Researcher: The target is a bacterial type II toxin-antitoxin system RelE/ParE family toxin.

Target sequence: MDILNSVEKKLDILNSVEKLDDLKSPPGNRLEALKGNLKGFHSIRINNQWRIIFQWQNGNVSKVQIIDYHD

Starting nanobody: QVQLVEYGGGSVQAGGYLRLSCVASGSGLIPDIYGWYRQAPGKERELVASITGDSSTNYADSVKGRFTISRDNAKNTVYLQMNSLKPEDTAVYYCAAVSLRSRSGTYWGQGTQVTVSS

The two are predicted to dock like this:
């Protein structure tokens, strides 16, 4: 799957879910709560190099970014 | 709405070089991730290189060490430096981009032909 198409599809998923745990499907998302200087963020996987990170508050997604986060 | 226009395509002999550019214009947000794709006749389109807003890069194995993607956010431009060109690099090259904030899907350029002759 090409990378930009993957990013587009992941953004569609982020916009559609009502609960954070819904992002555990598909399991390839590898939903993770981040720590340290990114505490308060969660991540979902684009590929072995990049993840989308975001904040989740009361059903709302904000501060969406792509980071280099090698597996 | 963002429009992408590619420049720099042309014909070169094997071993030569070309530099492509892709200029983004229009209203809205600056794209967060760009990609260069190529499509040779009879083949599926393939990702060649991609770059994020903080300049993290990814390359297809077939171009690693020969091609370099870069961006200049002040000019809303992404580049592909193509060195040590081979006939197998012959294709139409497309610029594509996604903005994380616009939610408008993937933007595509019209493509620019690159022809590498032996």
């Amino acid at each position: 799957m090409d990378i930009l198409n993957s990013v587009e599809k992941k953004l569609d998923i982020l916009n559609s879910v009502e609960k954070l745990d819904d992002l555990k499907s598909p399991p390839g998302n590898r939903l993770e709560a981040l720590k340290g200087n990114l505490k308060g963020f969660h991540s979902i996987r684009i590929n072995n190099q990049w993840r989308i990170i975001f904040q989740w508050q009361n059903g709302n997604v904000s501060k969406v970014q792509i980071i280099d986060y090698h597996d | 709405q963002v429009q992408l226009v590619e420049y720099g395509g042309g014909s070169v002999q094997a071993g030569g070089y070309l530099r492509l550019s892709c200029v983004a214009s229009g209203s809205g947000l600056i794209p967060d991730i760009y990609g260069w794709y190529r499509q040779a006749p009879g083949k599926e389109r393939e990702l060649v290189a991609s770059i994020t807003g903080d300049s993290s890069t990814n390359y297809a194995d077939s171009v690693k060490g020969r091609f370099t993607i870069s961006r200049d956010n002040a000019k809303n431009t992404v580049y592909l430096q193509m060195n040590s060109l081979k006939p197998e690099d012959t294709a139409v090259y497309y610029c594509a981009a996604v903005s994380l904030r616009s939610r408008s899907g993937t933007y595509w350029g019209q493509g620019t032909q690159v022809t590498v002759s032996s």

Modeller: Every structure and every gain or loss in binding described here is computed, with no measurement to confirm it.

Researcher: Numbering each chain sequentially, what do the binder substitutions N58M in CDR2 and V98L in CDR3 do?

Modeller: Predicted affinity falls. In the starting design, N58 hydrogen-bonds to target Q49 and rests against target W50, while V98 meets target L4. Methionine cannot replace the amide's hydrogen bonding, which may matter, but the variant has no reliable pose. The starting design remains the current lead.

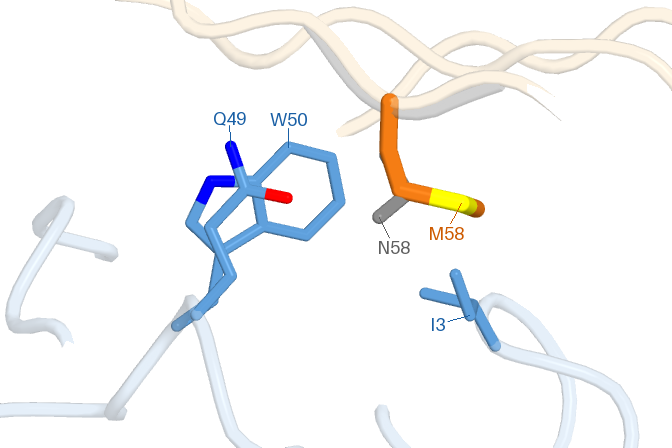
N58M is overlaid on the earlier pose, with the old side chain gray, the new one orange and target I3, Q49 and W50 blue. Each close-up shows one of several predicted models, with close polar atoms joined by dashes; a bond that most other predictions lack is treated as absent in the text.

Researcher: What about Y34R and G35R in CDR1, with T52S and S56M in CDR2?

Modeller: They are expected to hurt. Binder Y34 and G35 only graze target L4, an unlikely partner for arginines. T52 lies against target W50 and I66, and S56 hydrogen-bonds to target Q49, W50 and D68. Those contacts could weaken, though the new arrangement is uncertain.

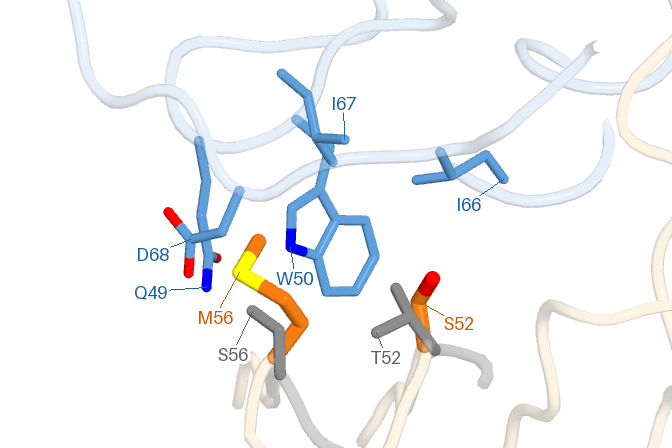
S56M and T52S are placed on the earlier pose near target Q49, W50, I66 and D68.

Researcher: And I33L, T52S, N58H and L100S?

Modeller: Predicted binding is about unchanged, and the current lead stays. I33 in CDR1 contacts target L4, W50 and I66, while L100 in CDR3 sits against target L11, V64, Q65 and I66. Serine would seem to sacrifice much of that leucine's packing. With no dependable pose, the contacts don't explain this tolerance.

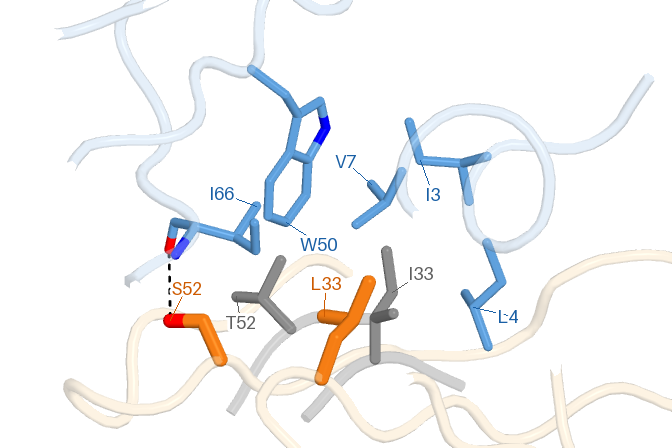
I33L and T52S appear with target L4, V7, W50 and I66.

Researcher: What does G53Y in CDR2 do alone?

Modeller: It is predicted to be harmful. Binder G53 has no lasting contact with the target, and the tyrosine variant cannot be placed reliably, so the cause is unclear.

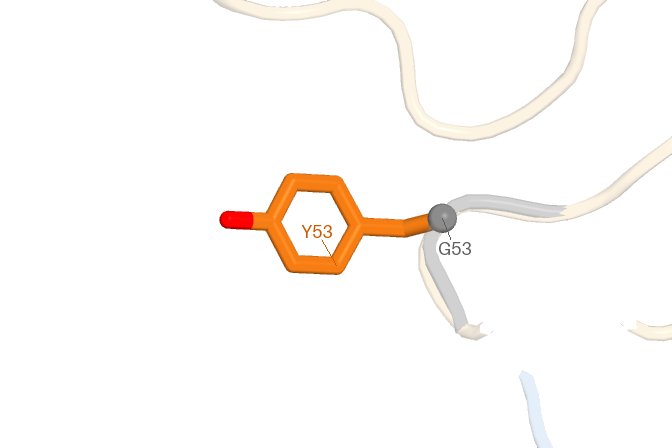
G53Y is overlaid on the earlier pose, with no target residue near enough to draw.

Researcher: And G53Y together with T106I in CDR3?

Modeller: Predicted affinity rises, and this variant becomes the current lead. T106 hydrogen-bonds to target E8 through both backbone and side chain, whereas I106 lies against target L4, N5 and E8. Binder Y53 makes no stable contact. Since G53Y alone is expected to hurt, the gain points to T106I, perhaps because this face of the target helix favors nonpolar cover over a hydroxyl.

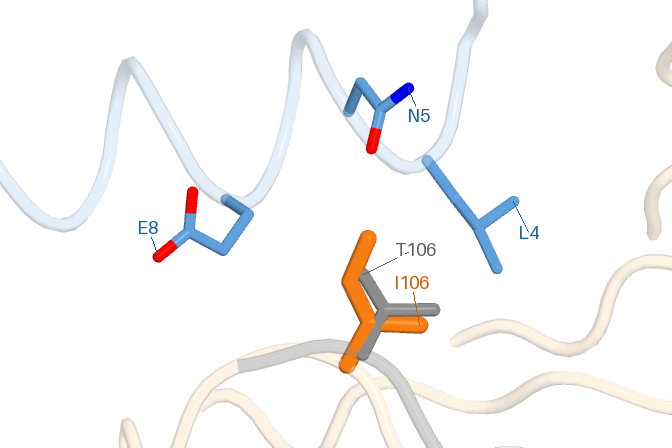
T106I is shown beside target L4, N5 and E8.

Researcher: From there, what about T52P, A97D, L100T and R103Q?

Modeller: Predicted affinity is far lower. No trustworthy pose emerges, but the CDR3 substitutions suggest reasons. A97D puts a charge near target L4, L100T shortens a well-packed side chain, and R103Q alters a hydrogen-bond partner of target N15. Proline might also distort CDR2 beside target W50.

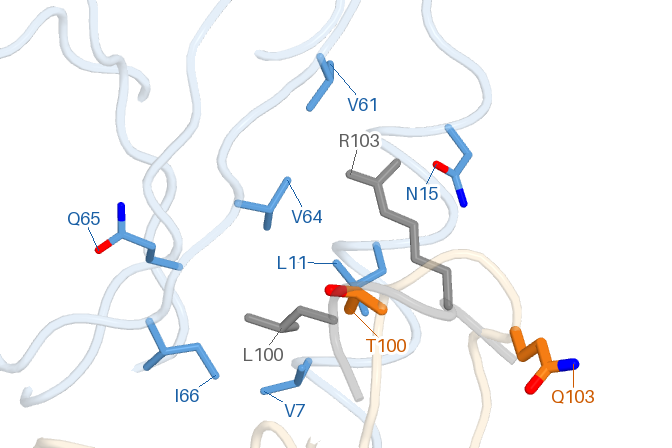
L100T and R103Q are superimposed on the earlier pose near target L11, N15, V64 and I66.

Researcher: How do I33W, T57F, N58W and L100Y fare?

Modeller: Predicted binding is greatly reduced. Binder I33 and L100 already fit against hydrophobic target residues, while N58 and the backbone of T57 hydrogen-bond to target Q49. Four aromatic replacements may overcrowd the interface, although their placement is unresolved.

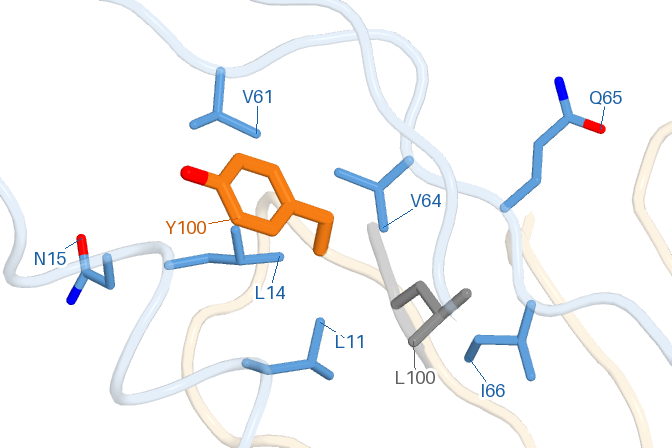
L100Y appears among target L11, L14, V64, Q65 and I66.

Researcher: What about T52V alone?

Modeller: Predicted affinity rises sharply, so V52 joins the current lead. T52 contacts target W50, while valine meets both W50 and I66. The two side chains are similar in size, so exchanging a hydroxyl for a methyl probably suits this nonpolar patch.

Other contacts adjust too. Binder Y53 gains a hydrogen bond to the backbone of target I66, and binder framework residue L47 trades target I3 for D2 and L4. Binder I33 and S50 lose their packing with target W50.

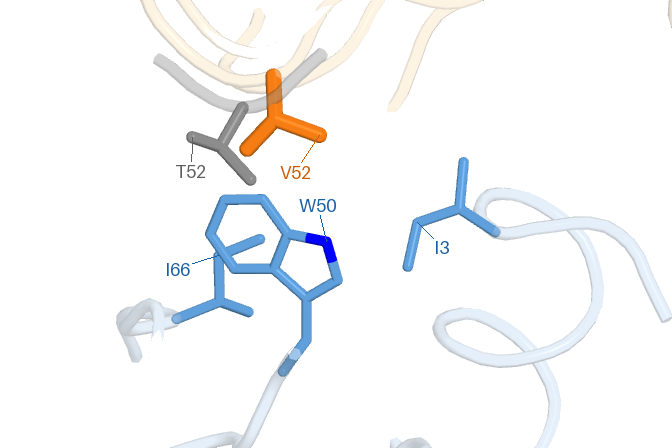
T52V is drawn with target I3, W50 and I66.

Researcher: What happens with G35S, S56L, R103Y and G105D?

Modeller: They are expected to hurt badly. In the current lead, R103 lies along target L11 and V61 and hydrogen-bonds to target N15 and the V61 backbone, a pattern tyrosine may not reproduce. G105D could also bring a negative charge near target E8. Both explanations are tentative without a reliable pose, and the other substitutions may contribute.

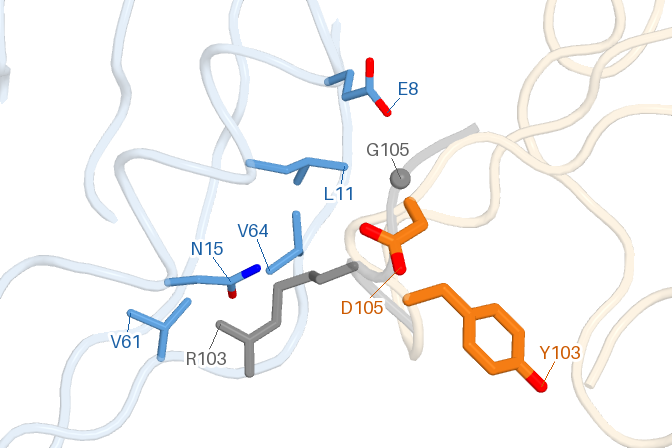
R103Y and G105D are set on the earlier pose near target E8, L11, N15 and V61.

Researcher: And I30G, D32E, V98I and R103M?

Modeller: Predicted binding is improved, and all four enter the current lead. I98 keeps valine's contact with target L4 and also reaches V7. M103 gives up arginine's side-chain hydrogen bonds but retains the backbone bond to target N15, settling against target L14, N15, V61 and V64.

Binder positions 30 and 32 in CDR1 make no persistent contact before or after. Better hydrophobic packing by CDR3 is therefore a plausible reason, though no single substitution can take the credit.

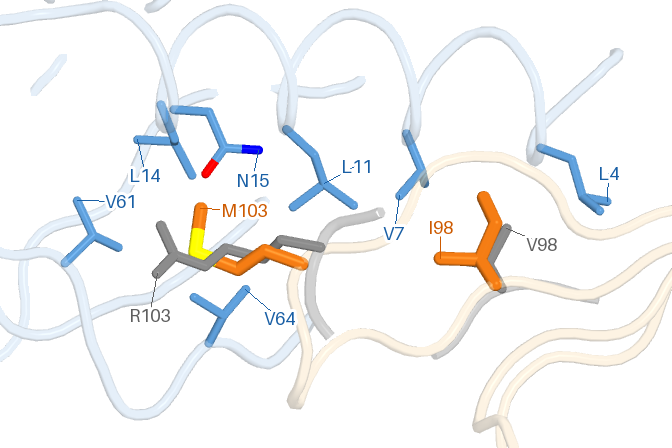
R103M and V98I appear with target L4, V7, L14, N15, V61 and V64.

Researcher: What about I98V with M103L?

Modeller: Predicted affinity is lower. V98 keeps target L4 but loses V7. L103 contacts target L11 and N15, without methionine's reach to L14, V61 and V64 or its backbone bond to N15. Binder I106 also loses a backbone hydrogen bond to target E8 that it makes in the current lead. The shorter side chains seem to fill this surface less well.

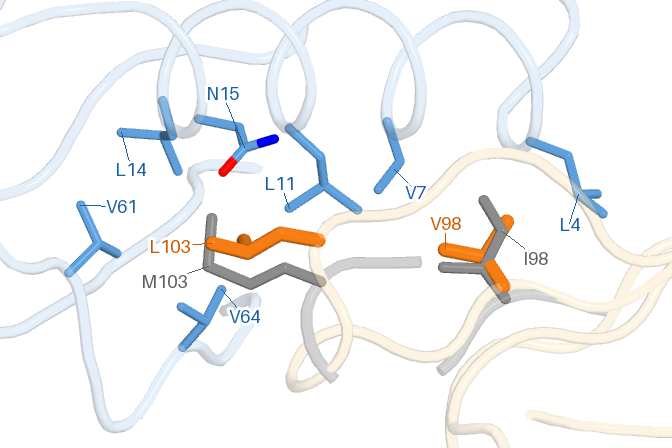
M103L and I98V are shown near target L4, V7, L11, L14 and N15.

Researcher: And I98L with L100W?

Modeller: Predicted affinity falls steeply. L98 still meets target L4 and V7. W100 keeps target L11, V64 and I66, exchanges Q65 for V7, and adds a hydrogen bond to the V64 backbone. However, binder I33 loses target I66, and binder M103 loses target L14 and its backbone bond to N15. The bulky ring may unsettle its neighbors, though the altered branching at position 98 could also matter.

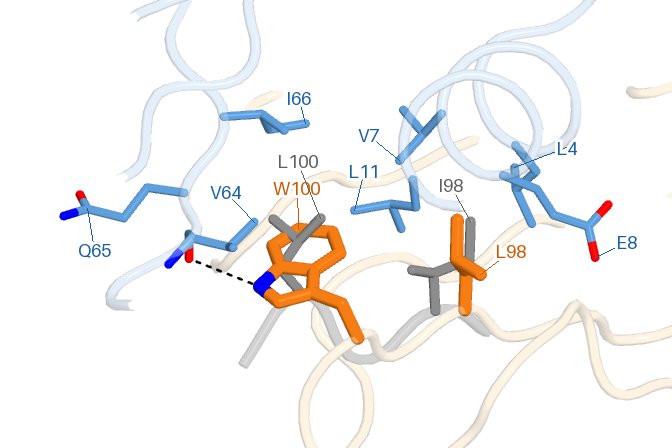
L100W and I98L are drawn with target L4, V7, L11, V64 and I66.

Researcher: What do Y34I and G35V do?

Modeller: The pair is predicted to be very harmful. I34 loses tyrosine's faint contact with target L4, V35 only brushes that residue, and the binder shifts. Binder I33 leaves target L4 and V7, and binder framework residue Y37 loses its hydrogen bond to target D2. New contacts from binder L47 to target I3 and W50, and from binder N58 to target Q65, apparently fail to compensate.

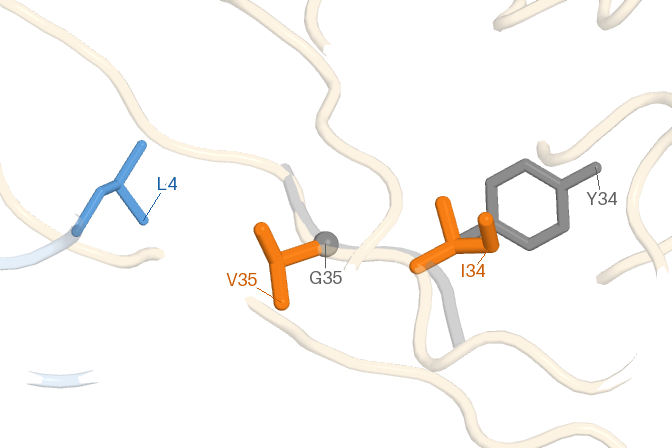
G35V and Y34I appear near target L4, with the old binder overlaid on the new pose.

Researcher: How about A97S with I98V?

Modeller: Predicted binding is reduced. Binder position 97 just skims target L4 either way, while V98 again loses target V7. Binder M103 gains target L11 but loses L14, V61 and the backbone bond to N15. Both variants that restore V98 have lower predicted affinity, which suggests a preference for isoleucine without isolating it.

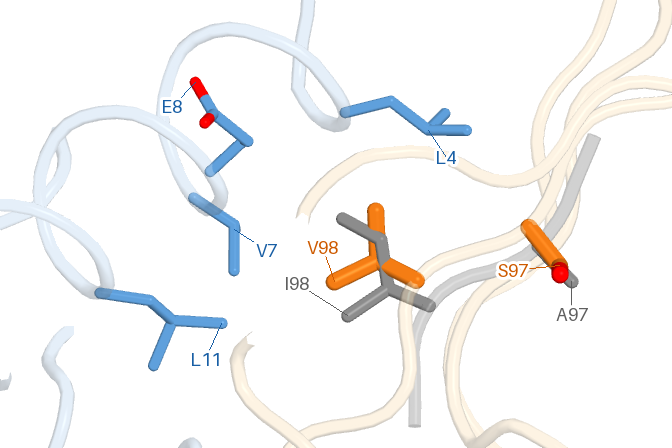
I98V and A97S are shown with target L4, V7, E8 and L11.

Researcher: And G35E alone?

Modeller: Predicted affinity is much lower. Binder G35 sits at the margin of contact with target L4, and the glutamate variant has no dependable pose. Variants carrying arginine, serine or valine here are also expected to hurt, albeit alongside other substitutions, so there may be little room for any side chain.

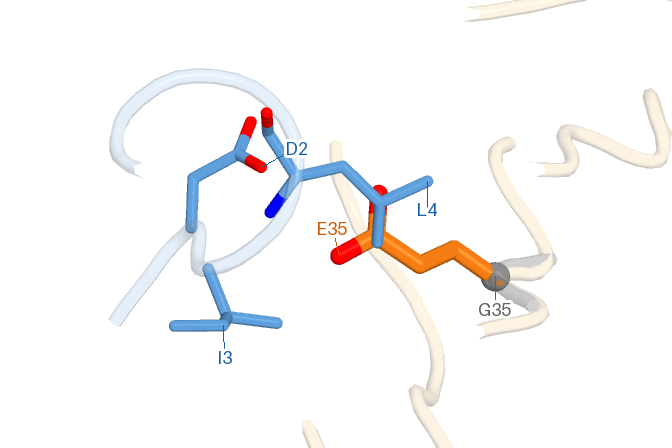
G35E is placed on the earlier pose beside target D2, I3 and L4.

Researcher: What about S56M with I106H?

Modeller: They are expected to hurt. M56 contacts target W50, as serine does. H106 keeps the packing with target L4, N5 and E8 and the backbone bond to E8, and adds a side-chain hydrogen bond to E8. These contacts don't account for the predicted loss.

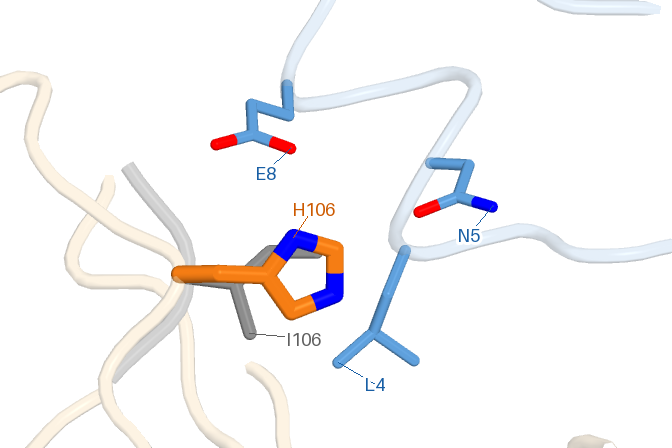
I106H is drawn beside target L4, N5 and E8.

Researcher: Which design is best overall?

Modeller: It is the one carrying I30G, D32E, T52V, G53Y, V98I, R103M and T106I. Its predicted affinity is far higher than the starting design's, and its interface is modelled with confidence.

Final sequence: QVQLVEYGGGSVQAGGYLRLSCVASGSGLGPEIYGWYRQAPGKERELVASIVYDSSTNYADSVKGRFTISRDNAKNTVYLQMNSLKPEDTAVYYCAAISLRSMSGIYWGQGTQVTVSS

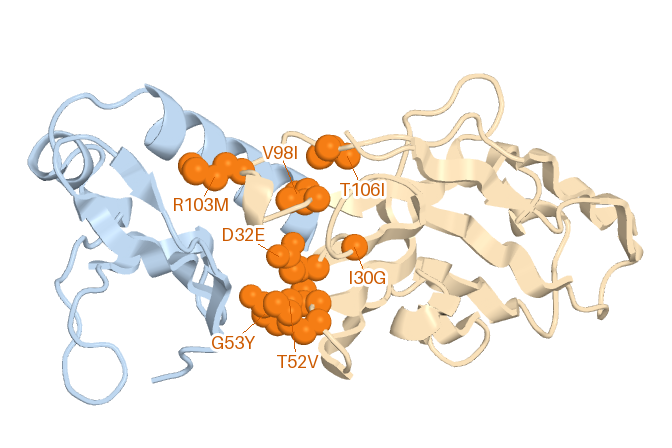
The whole final complex shows the target in pale blue and the binder in pale orange, with side chains changed from the start as orange spheres.

Researcher: What does this target want from a binder?

Modeller: The predictions favor medium-sized nonpolar side chains. In CDR3, I98 and I106 cover the target helix around L4, L100 spans target L11 and V64 to I66, and M103 reaches target L14 and V61. In CDR2, valine at position 52 against target W50 and I66 is the clearest single gain. Binder I33 and L47 add further hydrophobic packing.

Hydrogen bonds accompany that packing: binder Y37 to target D2, binder Y53 to the target I66 backbone, and the backbones of binder M103 and I106 to target N15 and E8, respectively.

The predictions also favor keeping glycine at binder position 35. Less conclusively, since those substitutions come in groups, they argue against new charges near target L4 and aromatic bulk at binder position 100. An extra hydrogen bond is no guarantee of improvement: the W100 and H106 variants each gain one, yet their predicted affinity falls.